A phenylalanine on a loop was the most distinctive residue of this site on GrpE, the nucleotide exchange factor for DnaK, here from Pseudomonadota. It lay in a patch of loops and strands, while the rest of the site ran along a highly charged helical stretch.

Target sequence: MHTNETVTDETIADATAAAAESPAVSEAPIAEQPQAEGIGAAFLEELQQARLKADEYQDQWLRAKAETENVRRRAQEDIAKAAKFSIDRFARELLPVKDSLEAALAADGATVDSLRAGSELTLKQLVAAFEKSALVEINPLGEKFDPNRHQAISVVESAQVANTVVTVLQKGYLLADRVLRPALVIVAKAAP

Starting minibinder, 94 residues: GMAEIRRLLRRIERLGELLAELDAQYFALEQEVRKGSARIPDDDATEEEREEARQRIAELQKQQRKIQKQLAAAGTAQYEAVEELEEEEAKEAS

Folding the sequences together gives this model.
């Protein structure tokens, strides 16, 4: 549906309010009398031509506006569907993790060894799901403290160089280039 | 029909804008957490200053958890709106 309500990038160059004040007196048709009718007829023709041109530009503008709206609509649909597909893919990668946990909890007569093995398998599945979604672990034991990726809880005296992470209390995570959660750390301070 | 499709597209767009705003709020809080956390290992920080920083960080992280719940709710709503859009588009194609 086309409307004339929105202005696009297109310039309306020929829509002018200027009535030609031209002395558009035609010499050919009338030499006997003042050509008030000739001037009026030429002016009316010129006005008609300007209106036709304006209508043509309006039609072009409305078509361009409609096409722009269609492109925008398709882009919005693509964005929404891409967001859904991203969630769907990660959710599918998590299904085996849930299946493994449920199987472990339902097992009768499980030994400590069998529960450990199942837990290790389940963790491996979860790590694989993380990796497929660009979720990267921050585990900075022995590294220099980085306030962009680490959250320091406290400092302790240590044989390690000042500002070295000596304990990782909780691992952090990146998603792409964004820190979802910093690593929770204890940092070495300089020995007195 | 097409009216419902347009309504769903507008809703999906508004939810995307809300998600972006919530993400920006979360990131701003994260920057404040980083500033507080950076103070803790400073050589010239007192234990009182460290404790103040930890308390401020805990409050900021409480706000971050509230935003995470809002992000989850808005994300679920957007997912459902996309499902409804696909159903409505299938009806229009038949």
């Amino acid at each position: 549906m086309h409307t004339n309500e929105t202005v696009t990038d297109e310039t309306i160059a020929d829509a002018t309010a200027a009535a030609a004040e031209s002395p558009a007196v035609s010499e050919a048709p009338i030499a006997e009398q003042p050509q008030a009718e000739g001037i009026g007829a030429a002016f009316l023709e010129e006005l008609q031509q300007a209106r036709l041109k304006a209508d043509e530009y309006q039609d072009q503008w409305l078509r361009a506006k409609a096409e722009t709206e269609n492109v925008r609509r398709r882009a919005q649909e693509d964005i929404a569907k891409a967001a859904k597909f991203s969630i769907d893919r990660f959710a599918r990668e998590l299904l085996p993790v849930k299946d493994s946990l449920e199987a472990a909890l339902a097992a009768d007569g499980a030994t400590v060894d069998s529960l450990r093995a199942g837990s290790e398998l389940t963790l491996k599945q979860l790590v694989a799901a993380f990796e497929k979604s660009a979720l990267v672990e921050i585990n900075p034991l022995g590294e220099k403290f980085d306030p962009n990726r680490h959250q320091a809880i406290s400092v302790v005296e240590s044989a390690q160089v000042a500002n070295t992470v000596v304990t990782v209390l909780q691992k952090g995570y990146l998603l792409a280039d964004r820190v979802l959660r910093p690593a929770l750390v204890i940092v070495a301070k300089a020995a007195p | 029909g097409m009216a419902e499709i347009r309504r769903l597209l507008r809703r999906i767009e508004r939810l995307g804008e809300l998600l972006a705003e919530l993400d920006a709020q979360y990131f701003a809080l994260e920057q404040e957490v980083r500033k507080g956390s950076a103070r803790i290992p400073d050589d010239d920080a007192t234990e009182e200053e460290r404790e103040e920083a930890r308390q401020r960080i805990a409050e900021l992280q409480k706000q971050q958890r509230k935003i995470q719940k809002q992000l989850a709710a808005a994300g679920t709503a957007q997912y459902e709106a996309v499902e409804e859009l696909e159903e409505e588009e299938a009806k229009e194609a038949s």

Nothing was tested at the bench, so all structures and changes in binding are computed predictions. The middle of the binder chain met the loops and strands around that phenylalanine, the target's F145, while the start of helix 1 and the end of helix 2 lay against the helical stretch. Each round mutated the parent, the best design up to that point.

## Round 1: L9V, I12R, E89K

Together, L9V, I12R and E89K reduced predicted binding. In the parent, L9 rested against the target's R73 and E77, I12 against its A80, and E89 paired with its K81. A lysine facing K81 could be repelled, but the variant could not be placed reliably and no mutation could be singled out.

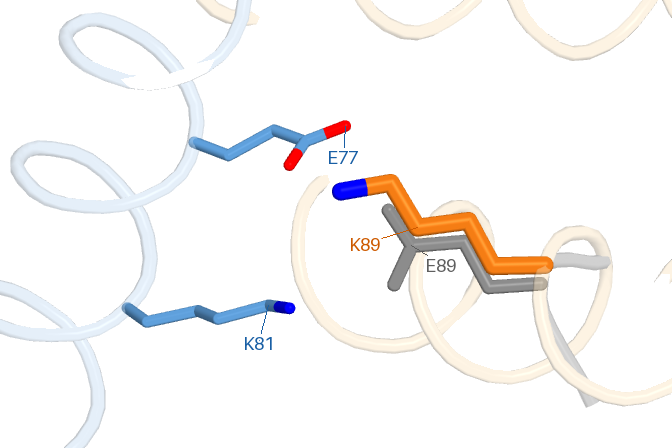
E89K laid onto the parent's pose, with the old side chain gray, the new one orange and target E77 and K81 blue. In every panel, a dashed line is a polar contact in that particular model; the description keeps to bonds found in a majority of the models.

## Round 2: R34F, L85F, E89A

Predicted binding was greatly reduced by R34F, L85F and E89A. R34 had hydrogen-bonded to the backbone of the target's N148, and L85 had grazed its E77. The new contacts were uncertain, but phenylalanine could not supply that hydrogen bond, nor alanine the salt bridge to target K81.

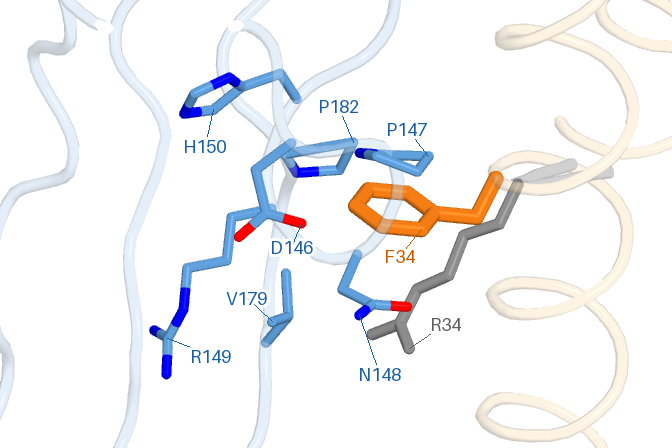
R34F overlaid on the parent's pose, near target P147, N148 and H150.

## Round 3: Y26F, R34Y, Y79D

Combining Y26F, R34Y and Y79D sharply reduced predicted binding. Y26 had only brushed the target's R178 and L180, whereas Y79 had lain against its K84 and I87 and hydrogen-bonded to its D88. Aspartate would trade that ring for a charge like D88's, though R34 was lost too and no dependable pose emerged.

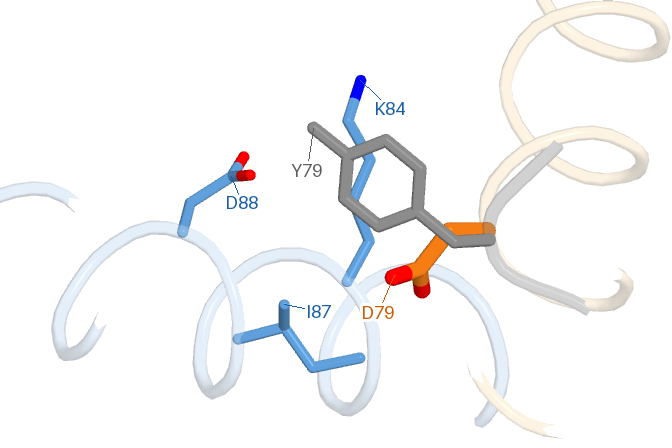
Y79D superimposed on the parent's pose, beside target K84, I87 and D88.

## Round 4: R34S, A38I, V82Y

With R34S, A38I and V82Y, predicted binding was reduced. A38 had sat against the target's P147, and V82 against its A80 and K84. Larger side chains may have crowded these spots, or serine fallen short of target N148; the modelled complex was too uncertain to tell.

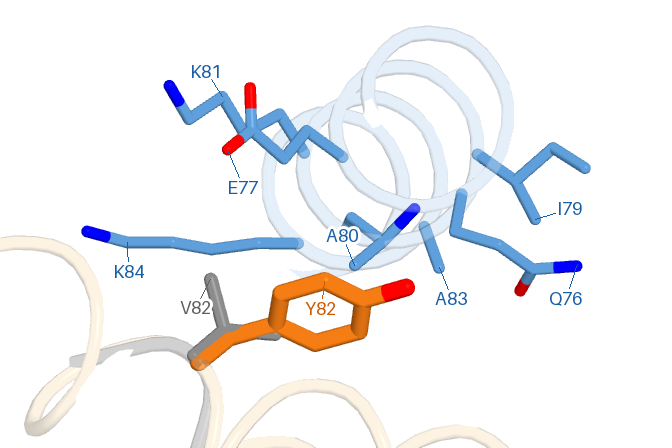
V82Y laid onto the parent's pose, near target A80, K81 and K84.

## Round 5: E17K

E17K left predicted binding essentially unchanged, and the parent was kept. Neither side chain at this helix 1 position held a lasting contact with the target, which probably explained why reversing the charge mattered so little.

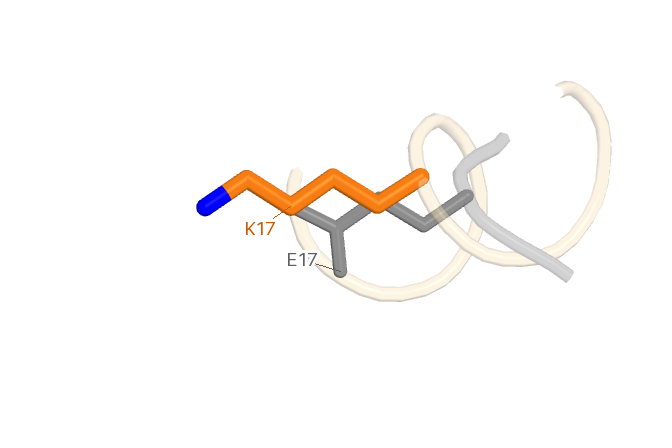
E17K, with no target residue near enough to draw.

## Round 6: S37N, Q78F, Y79H

The set S37N, Q78F and Y79H reduced predicted binding. S37 had nestled against the target's Q151 and hydrogen-bonded to its A152 backbone, while Q78 had skimmed its A83. The new placement was unclear, but asparagine may have fitted the strand poorly, and histidine may not have reached target D88.

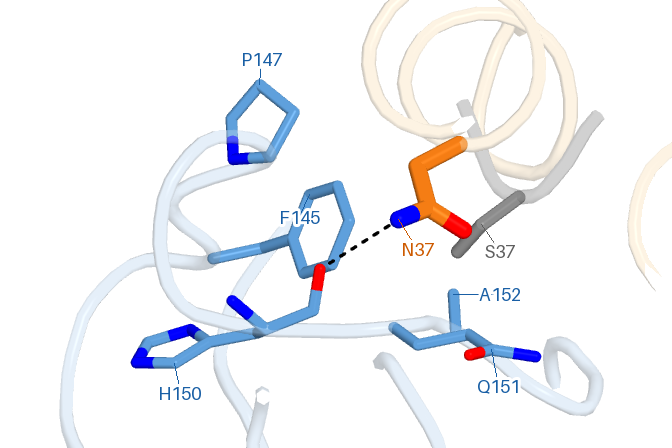
S37N among target F145, P147, H150, Q151 and A152.

## Round 7: E89I

On its own, E89I greatly reduced predicted binding. This glutamate, late in helix 2, had sat close to the target's like-charged E77 while bridging to its K81. No reliable pose remained, suggesting that the salt bridge had outweighed the repulsion.

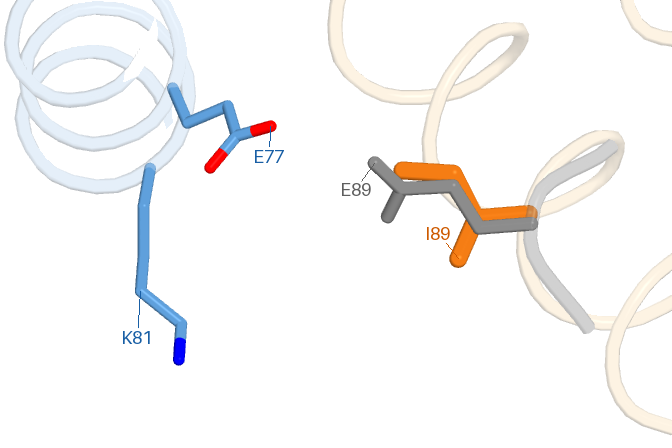
E89I beside target E77 and K81.

## Round 8: I40F, R50L, V82L

A large reduction in predicted binding followed I40F, R50L and V82L. I40 had fitted against the target's A152 and S154, R50 had just reached its V155, and V82 had met its A80 and K84. Extra bulk at 40 or 82 was a plausible cause, though the new contacts were unresolved.

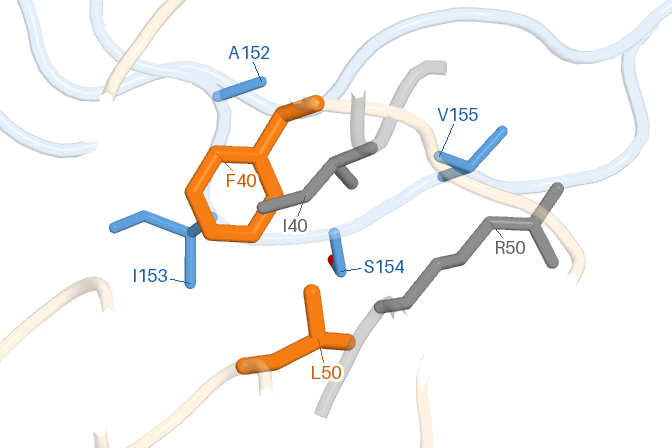
I40F and R50L along target A152, I153, S154 and V155.

## Round 9: D23W

D23W reduced predicted binding. The aspartate on helix 1 had formed a salt bridge with the target's strand residue R178. The variant found no convincing placement, perhaps because the arginine lost its acidic partner, the indole was too bulky, or both.

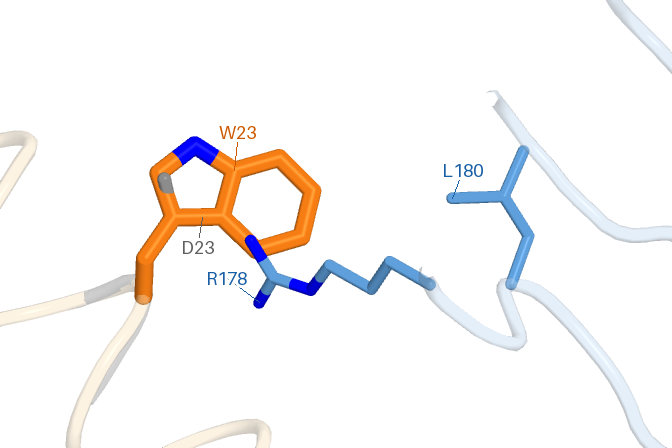
D23W overlaid on the parent's pose, near target R178 and L180.

## Round 10: I40S

Predicted binding was sharply reduced by I40S alone. Serine offered little of the nonpolar surface that isoleucine had laid against the target's A152 and S154. Lost packing was the likely reason, although the variant's pose was uncertain.

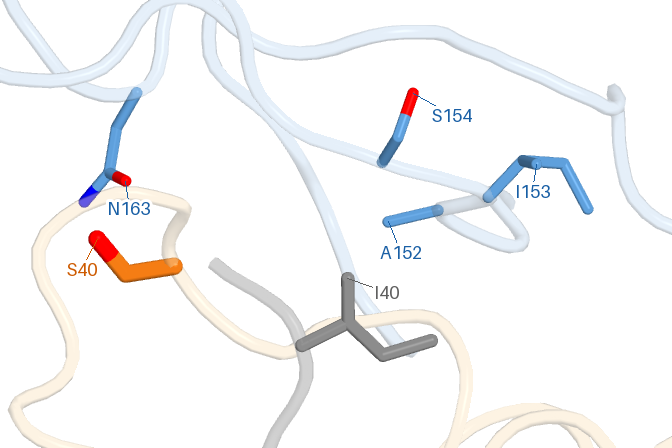
I40S laid onto the parent's pose, by target A152, I153, S154 and N163.

## Round 11: E13T

After E13T, predicted binding was about unchanged, and the mutation was not kept. The salt bridge to the target's R72 disappeared and threonine made no stable contact in its place, so that pairing apparently contributed little in this parent.

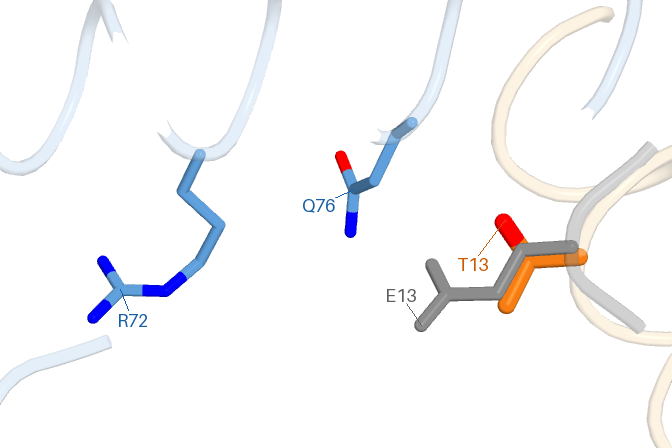
E13T near target R72 and Q76.

## Round 12: R34N

R34N by itself reduced predicted binding. Arginine had leaned on the target's N148 and bonded to its backbone. Asparagine can also donate hydrogen bonds but may have been too short to reach this loop; no trustworthy pose was available to check.

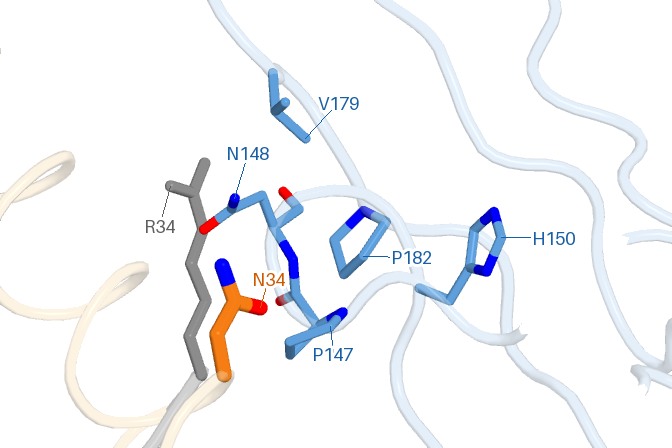
R34N superimposed on the parent's pose, near target P147, N148 and H150.

## Round 13: E89Y

E89Y reduced predicted binding, though less severely than E89I had. Tyrosine's contacts could not be assigned, but it too lacked the charge to pair with the target's K81, again pointing to the value of that salt bridge.

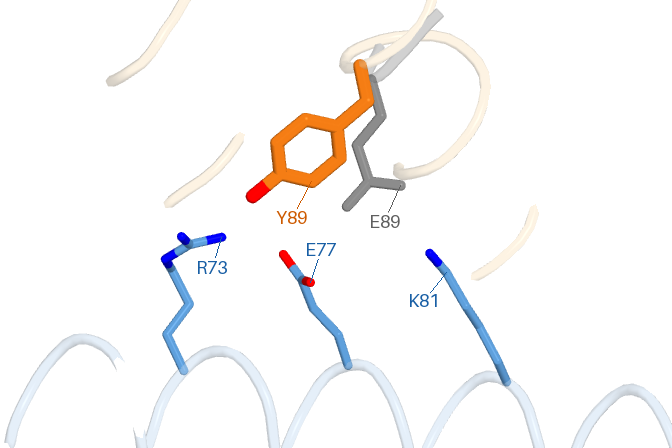
E89Y overlaid on the parent's pose, with target R73, E77 and K81.

## Round 14: L9R

L9R improved predicted binding, and this variant replaced the starting design as parent. Where leucine had simply rested on the target's R73 and E77, arginine formed a salt bridge with E77, probably a better match for so charged a surface. The binder's E13 also gained a salt bridge to target R73, and its Q78 settled against target A80.

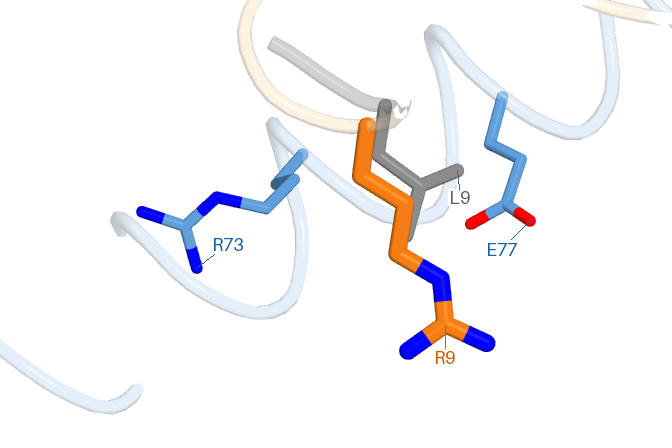
L9R beside target R73 and E77.

## Round 15: E13Y

In the new parent, E13Y greatly reduced predicted binding. Glutamate had packed against and paired with the target's R73, whereas tyrosine lay on its R72 and Q76. Since threonine had been tolerated earlier, either the acid mattered more alongside the binder's R9 or the ring itself fitted badly.

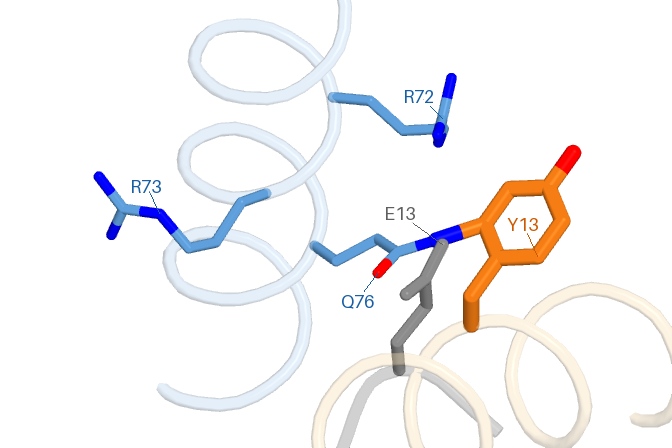
E13Y among target R72, R73 and Q76.

## Round 16: F27D

Predicted binding improved with F27D, which was carried forward. The phenylalanine had made no persistent contact, but aspartate formed a salt bridge with the target's R178. It stood a helical turn from the binder's D23, and the added negative charge probably suited that arginine.

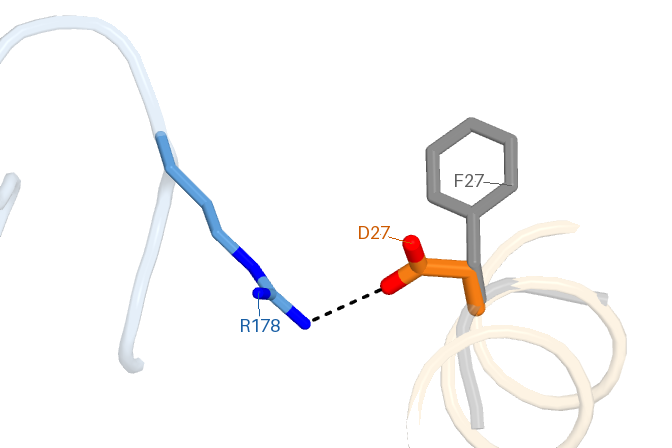
F27D with target R178.

## Round 17: Q61Y, Y79Q, E83Q

Q61Y, Y79Q and E83Q together strongly reduced predicted binding. On helix 2, Q61 had hydrogen-bonded to the target's Q151, Y79 had covered its K84, I87 and D88, and E83 had touched its K84. Both parts of the interface may have suffered, but the pose was unreliable and the effects could not be separated.

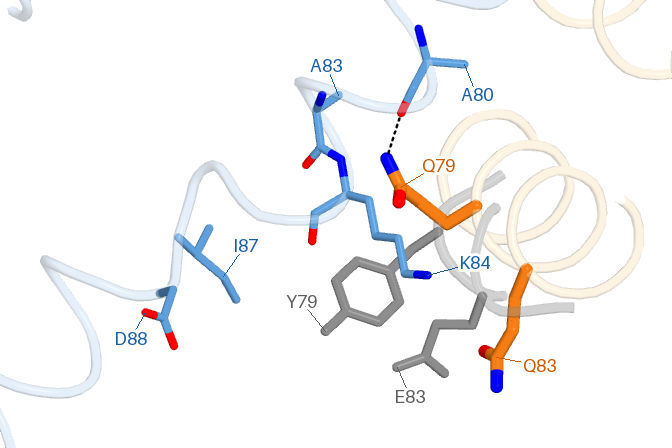
Y79Q and E83Q near target K84, I87 and D88.

## Round 18: D23Q, E30Q, P41V

The combination of D23Q, E30Q and P41V improved predicted binding and was kept. Q23 gave up the salt bridge and only grazed the target's R178, a loss perhaps covered by the binder's D27. Q30 brushed target P182 as glutamate had, and V41 took over proline's packing on target F145 and V187.

Elsewhere, the binder's E13 and E17 gained salt bridges to target R72, although E13 also came near the like charge of target E69. The local contacts did not explain the gain, and no one mutation could be credited.

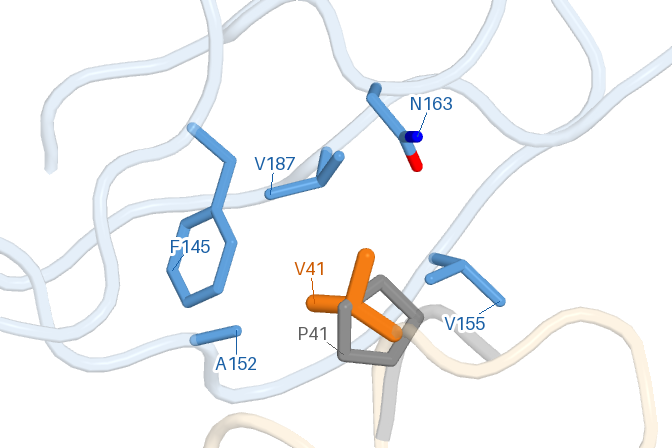
P41V among target F145, A152, V155, N163 and V187.

## The resulting design

The best design carried L9R, D23Q, F27D, E30Q and P41V, and its predicted binding was greatly improved over the start, with a confidently modelled interface.

Final sequence: GMAEIRRLRRRIERLGELLAELQAQYDALQQEVRKGSARIVDDDATEEEREEARQRIAELQKQQRKIQKQLAAAGTAQYEAVEELEEEEAKEAS

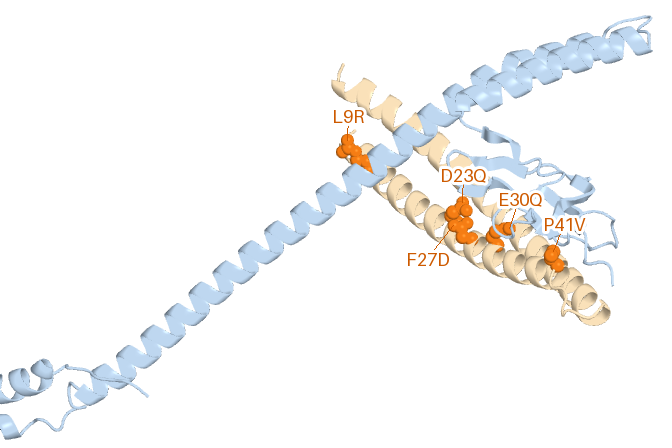
The whole final complex, with the target pale blue, the binder pale orange and side chains that differ from the start as orange spheres.

## What the target wanted from a binder

Along the target's helical stretch, the predictions favored complementary charges: arginine at binder position 9 for E77, glutamate at 89 for K81 and, once that arginine was present, glutamate over tyrosine at 13 near R72 and R73. The binder's Y79 and V82 supplied packing around target K84, though neither was tested alone.

On the loops and strands, they favored aspartate at binder position 27 for the target's R178 and isoleucine at 40 against its A152 and S154. Valine at 41 was compatible with target F145 and V187, while the binder's S37, R54 and Q61 provided hydrogen bonds. Arginine was preferred at 34, although it was not among the final design's main contacts.

The changes to avoid were removing the charge at binder position 89, shrinking 40 to serine, and putting large aromatics in place of the acids at 13 or 23. Every variant that introduced an aromatic side chain had reduced predicted binding, though many carried other mutations too.